# A nanobody against a Streptomyces DUF5133 protein

The site on this Streptomyces DUF5133 domain-containing protein poses a mixed chemical problem. It is mostly helical, with nonpolar side chains lying among arginines and carboxylates, so a binder must cover a greasy surface while accommodating charges of both signs.

Target sequence: MLMPDTSVITRLIARYRAQEHYVLAAPHDDSARRRFEDTAYTLCVLMCERTARDALLAAETYVGRRIRSAAPAVGEGAASGGR

Starting nanobody: QVQLQESGGGLVQAGGSLRLSCTTSGFTSDIIGKSWFRQAPGEEREFVGAIFRAEDITYYADSVKGRFTISRDNAKNTFYLQMNSLKTEDTAVYYCAAKVSRRVRSLGARDMDYWGQGTQVTVSS

Predicted starting complex, target first:
């Protein structure tokens, strides 16, 4: 499977998260729901996963590996789990 | 009544450029993915690239990445394949395809919902 550039995946993750937040706050907005479903579809296709949740997890893992591989060691004692 | 119509094919020298167009009409559902495929004689239809409705994200086969670009013009119901630095290996019938269903999450040829009839691109050396 051919992976897109990390920047494309990062942008798609950000869009998914923002759209999810909006759709939960405005559940009657059908246009927003369709756009969110389009983003979910795209993410699933690119990550080769059946569900949006699995695709999002795969995408975040992929980007995280690339960031950790490219960056110097993160500061001592810093924990990313506080999200 | 749904139609996709390719245009812009032809004969071009290696190293040259061509721009293909695909005009869509008759769709009652939103098109969520727009793709280009190609087929050389005796070969299976192969994926070239796609543009997704989501933020116009594009995705390309390795063999064309960096040389081919997909774009769209929604006002004209048209999407494009700009082909640069053409090679003889790019000789094929080029097809546009559209995806409207989210059920099958694939870019495979068998999973496209609608097809154009194809336009010939011939790259001479």

All structures and binding effects here are computed predictions, not experimental observations. Numbering runs sequentially along each chain rather than by an antibody scheme.

Initially, the binder's CDR2 lays Phe52 against target Tyr41, Thr42, Val45 and Leu46, while CDR1 and CDR3 also converge on Tyr41. Each variant is compared with its parent, the best design so far.

## Y59F and R102S

Carrying Y59F and R102S, the binder is predicted to bind about as before, so the parent stays. In the parent, CDR2 Tyr59 rests on target Leu2, Pro4 and Leu46, and CDR3 Arg102 pairs with target Glu37 and Asp38. The variant cannot be placed reliably, leaving the tie unexplained.

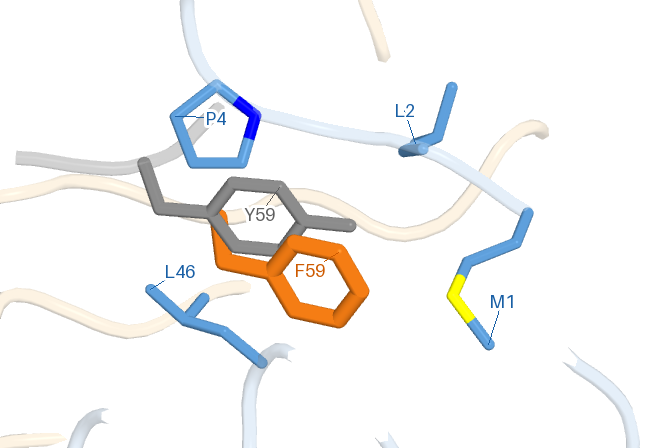
Y59F beside target Met1, Leu2, Pro4 and Leu46, with the old side chain gray, the new orange and target residues blue. Throughout, dashed lines are the polar contacts of just the one model drawn; only those that persist from model to model count as bonds in the text.

## R53N and G108R

If R53N and G108R are applied, predicted binding rises sharply, and this variant becomes the parent. CDR2 Arg53 pairs with target Asp38 but sits near target Arg34; neutral Asn53 still touches Asp38, plausibly without that repulsion. CDR3 position 108 makes no lasting contact either way, though neither substitution can be credited alone.

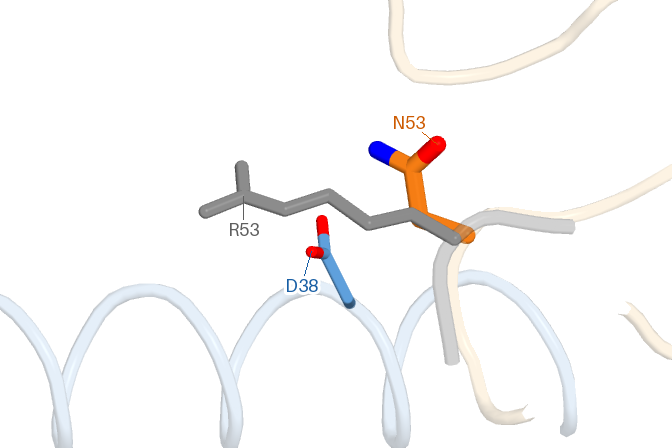
R53N beside target Asp38.

## S106Y

As a result of S106Y, much predicted affinity is lost. CDR3 Ser106 only grazes target Tyr41 and Val45. A bulky ring may not suit this loop, but the variant's pose is too uncertain to tell.

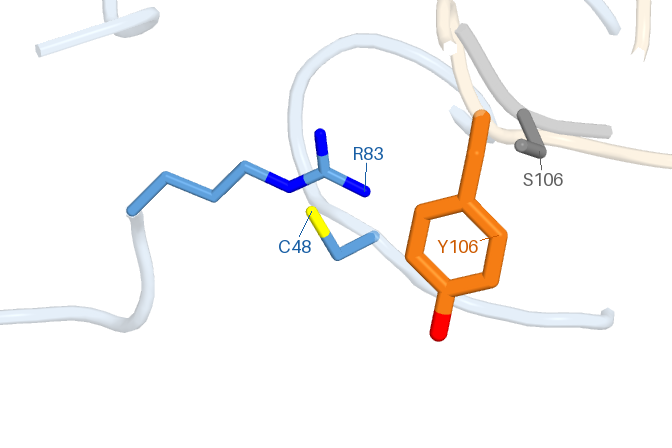
S106Y with target Cys48 and Arg83.

## Y59Q and L107D

Together, Y59Q and L107D weaken predicted affinity. Binder Gln59 still reaches target Leu46 but lacks this parent's Leu2 contact and hydrogen bond to the Met3 backbone. In CDR3, Asp107 gives up leucine's contact with target Val45, a poor partner for a carboxylate, and Arg105 disengages too. Either substitution could be responsible.

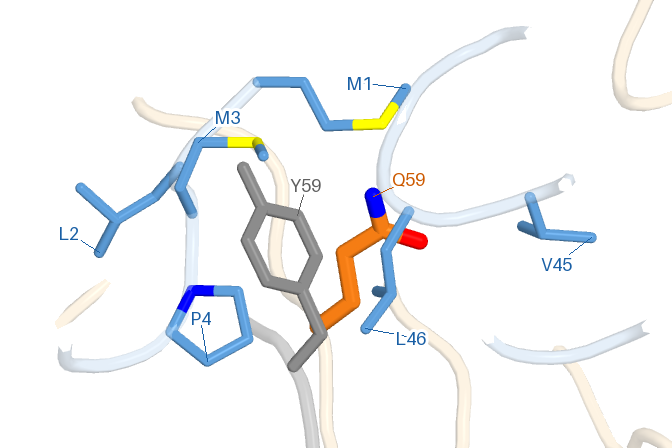
Y59Q with target Met1 through Pro4, Val45 and Leu46.

## E55G and R105G

With E55G and R105G, the binder is expected to bind far less readily. CDR2 loses the salt bridges from Glu55 to target Arg11 and Arg15. CDR3 loses Arg105's packing against target Tyr41 and Cys44 and its hydrogen bond to the Arg50 backbone. Two glycines may also loosen the loops, and these costs cannot be separated.

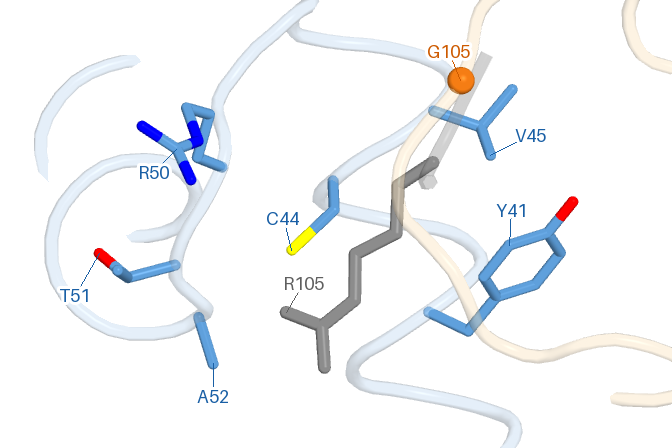
R105G with target Tyr41, Cys44, Val45 and Arg50.

## E55D

If E55D is made, modelled binding goes down. Binder Asp55 keeps the salt bridge to target Arg11 but no longer pairs with or lies against Arg15. Since the charge is unchanged, the extra methylene of glutamate probably supplies necessary reach.

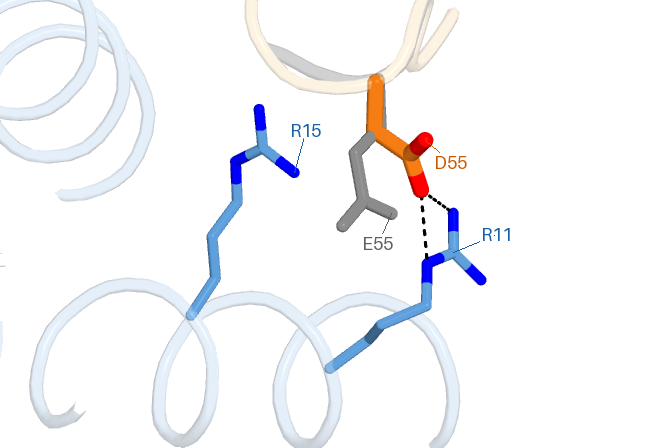
E55D beside target Arg11 and Arg15.

## I32P and Y59F

I32P and Y59F bring a large loss of predicted affinity. CDR1 Pro32 touches target Tyr41 as isoleucine does, but may constrain the loop. Binder Phe59 lies against target Met1, Leu2 and Leu46, with no hydroxyl to offer the Met3 backbone. Binder Arg102 also loses its bridge to target Glu37, and each substitution's share is unclear.

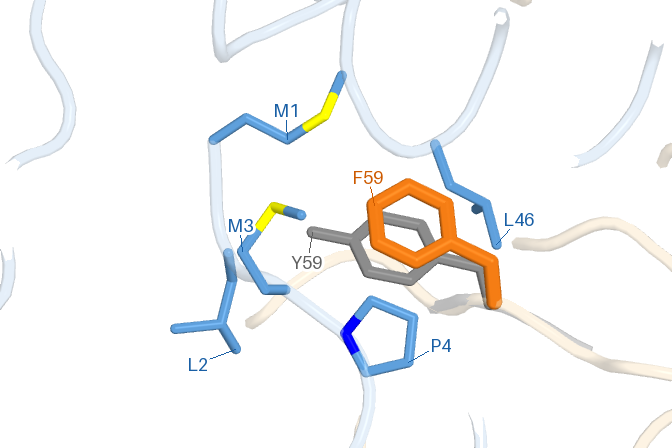
Y59F with target Met1 through Pro4 and Leu46.

## Y59L

Y59L greatly weakens computed affinity. Binder Leu59 touches target Met1 and Leu46 but gives up Leu2 and the Met3 hydrogen bond. Binder Phe52 also leaves Leu46, and salt bridges to target Arg11 and Glu37 disappear. Hydrophobicity alone seems insufficient here.

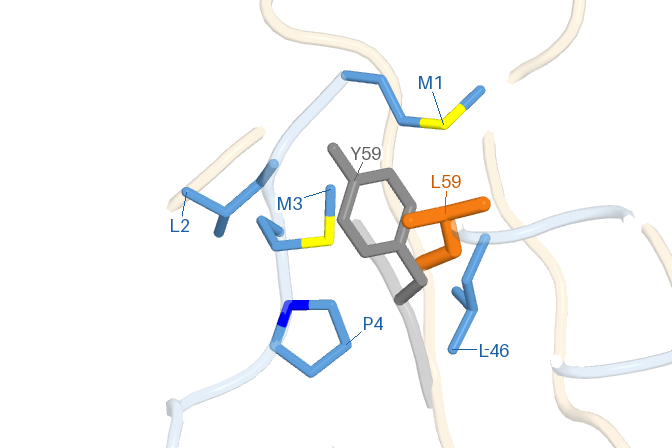
Y59L with target Met1 through Pro4 and Leu46.

## Y59R

Bearing Y59R, the binder is predicted to bind far less readily. No dependable pose emerges, so this is inference, but a flexible, charged side chain seems a poor replacement for a ring lying on target Leu2 and Leu46.

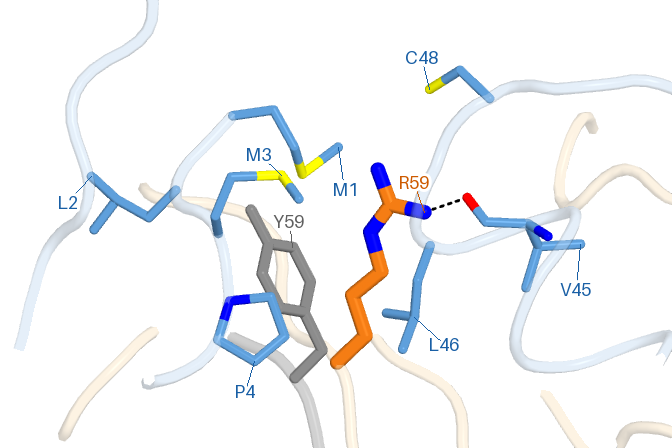
Y59R with target Met1 through Pro4, Val45, Leu46 and Cys48.

## I32Q

If I32Q is introduced, predicted binding falls steeply. Both side chains touch target Tyr41, so the contacts do not explain the drop. Possibly the ring is better covered by branched, nonpolar isoleucine than by an amide that must shed water.

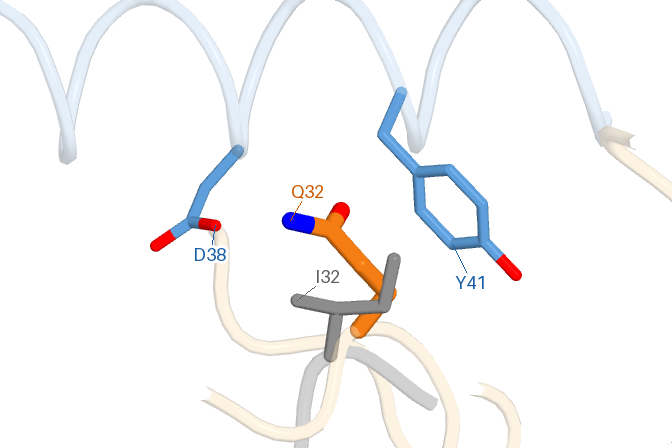
I32Q beside target Asp38 and Tyr41.

## G33E

As a result of G33E, predicted affinity is gained, and this variant becomes the parent. CDR1 Gly33 has no stable contact, whereas Glu33 hydrogen-bonds to target Tyr41, presumably through the phenolic hydroxyl. That bond apparently outweighs the loss of binder Glu55's bridge to target Arg11. Binder Ala54 also takes over the packing against target Asp38 from Asn53.

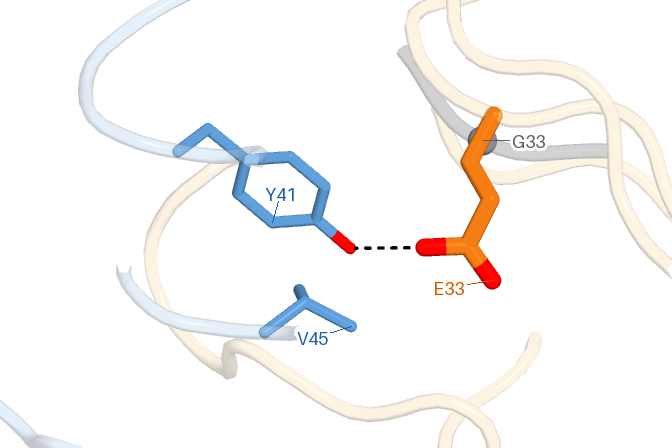
G33E beside target Tyr41 and Val45.

## S106V

S106V weakens modelled affinity. Binder Val106 loses serine's glancing contact with target Tyr41 and Val45, and neighbouring Arg105 lets go of the target, although binder Val104 and Arg108 gain contacts. Taken with S106Y, this suggests that a small residue helps preserve the shape of CDR3.

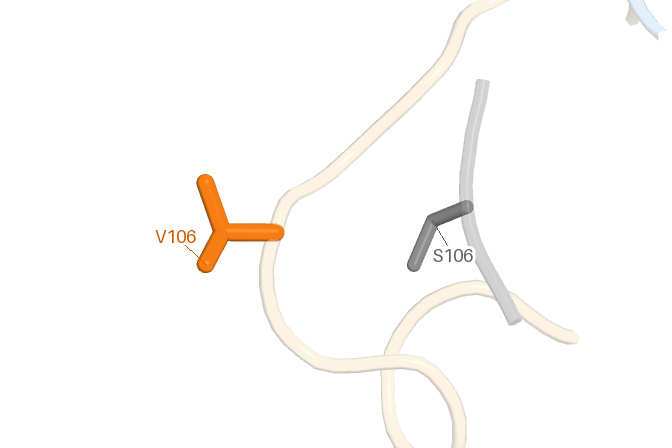
S106V, with the old binder superimposed on the new pose.

## N53R and R102G

Given N53R and R102G, the binder is expected to bind much less readily. Binder Arg53 replaces asparagine's hydrogen bond to target Asp38 with a salt bridge, but Gly102 forfeits arginine's bridges to target Glu37 and Asp38 and its packing against Tyr41. The pose shifts as well. Losing Arg102 is a plausible cause, though it is not isolated.

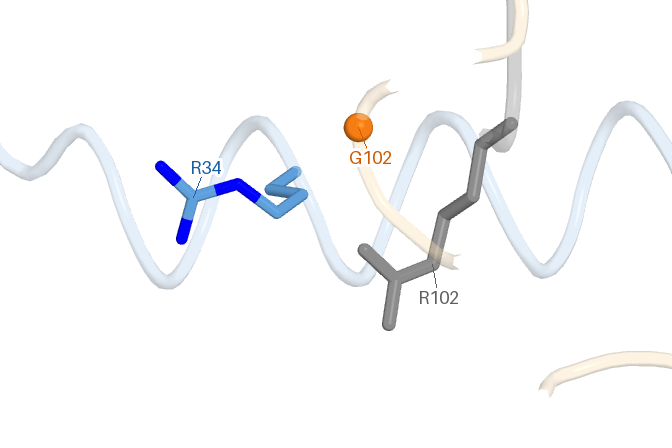
R102G near target Arg34, with the old binder superimposed on the new pose.

## F52H

If F52H is applied, computed binding goes down. Binder His52 keeps target Tyr41, Thr42 and Val45, even adding a hydrogen bond to Thr42, but loses Leu46. The binder shifts, and its Arg102 and Arg105 come off Tyr41. This patch seems to prefer the larger, less polar ring.

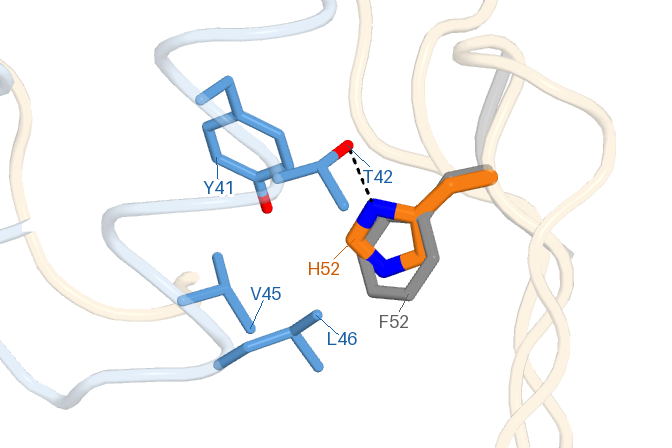
F52H with target Tyr41, Thr42, Val45 and Leu46.

## R105N

R105N results in a loss of predicted affinity. Binder Asn105 holds none of arginine's contacts with target Tyr41, Cys44 and Arg50, and binder Arg102 loses its Glu37 bridge and Tyr41 packing. A short polar side chain seems unable to cover this surface.

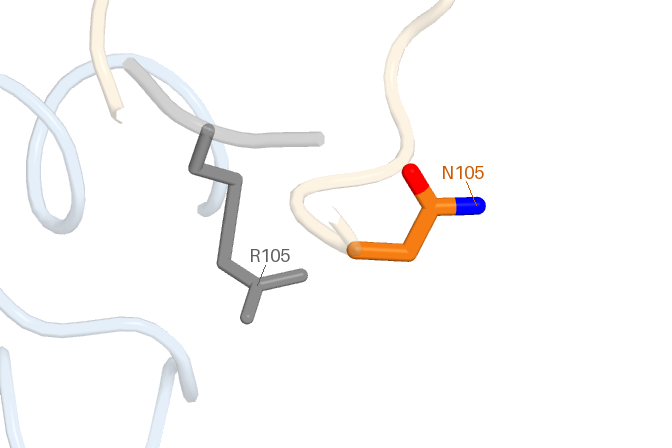
R105N, with the old binder superimposed on the new pose.

## V104L

V104L sharply weakens predicted affinity. CDR3 Val104 only brushes target Tyr41, whereas Leu104 settles against Tyr41, Cys44 and Arg50. Binder Arg105 loses those same partners, so the larger side chain appears to displace its neighbour in an unfavorable exchange.

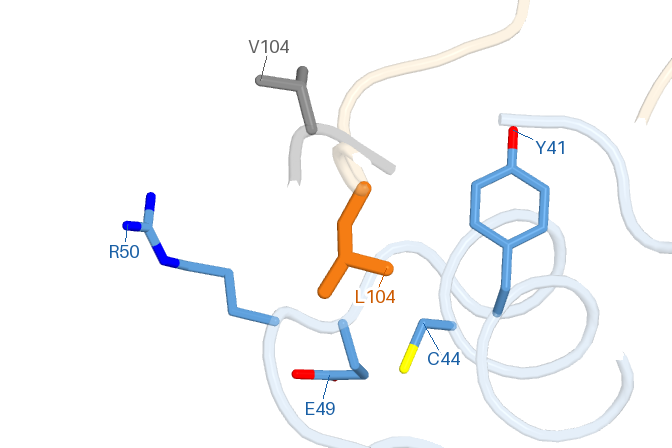
V104L with target Tyr41, Cys44, Glu49 and Arg50.

## R105P

Carrying R105P, the binder is predicted to bind more readily, and the substitution is kept. Binder Pro105 gives up the hydrogen bond to the target's Arg50 backbone but retains Tyr41 and Cys44 and adds Val45. Glycine and asparagine both lose this packing, so nonpolar coverage probably matters more than charge. Proline may also steady the loop.

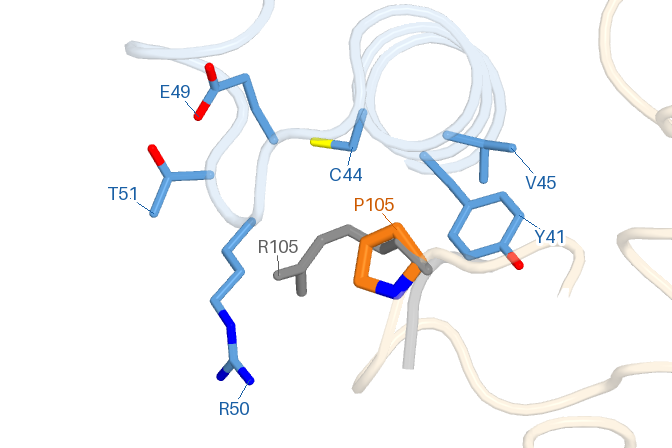
R105P with target Tyr41, Cys44, Val45 and Glu49 through Thr51.

## What this target wants

The best design combines G33E, R53N, R105P and G108R. It is predicted to bind far better than the start, with a confidently modelled interface.

Final sequence: QVQLQESGGGLVQAGGSLRLSCTTSGFTSDIIEKSWFRQAPGEEREFVGAIFNAEDITYYADSVKGRFTISRDNAKNTFYLQMNSLKTEDTAVYYCAAKVSRRVPSLRARDMDYWGQGTQVTVSS

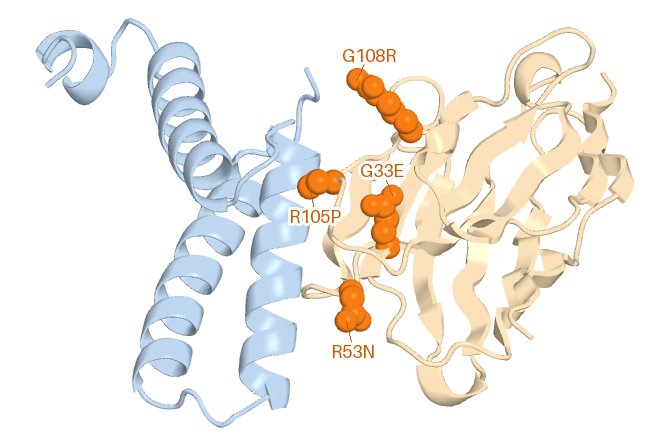
The final complex, with the target pale blue, the binder pale orange and side chains that differ from the start as orange spheres.

The predictions favor surrounding target Tyr41 and the adjoining nonpolar patch with binder Ile32, Phe52, Pro105 and Leu107, while Glu33 supplies a hydrogen bond. They also favor tyrosine at binder position 59, combining ring packing with a bond to the target's N-terminal backbone, although phenylalanine is never tested there alone.

Around this core, the favored design matches charges. Binder Glu55 reaches target Arg11 and Arg15, neutral Asn53 meets Asp38, and Arg102 pairs with Glu37 and Asp38, though evidence for positions 53 and 102 comes only from paired substitutions. In the binder, the predictions argue against shortening Glu55, losing the ring at 59, putting small or neutral polar side chains at 32, 52 or 105, and adding bulk at 104 or 106.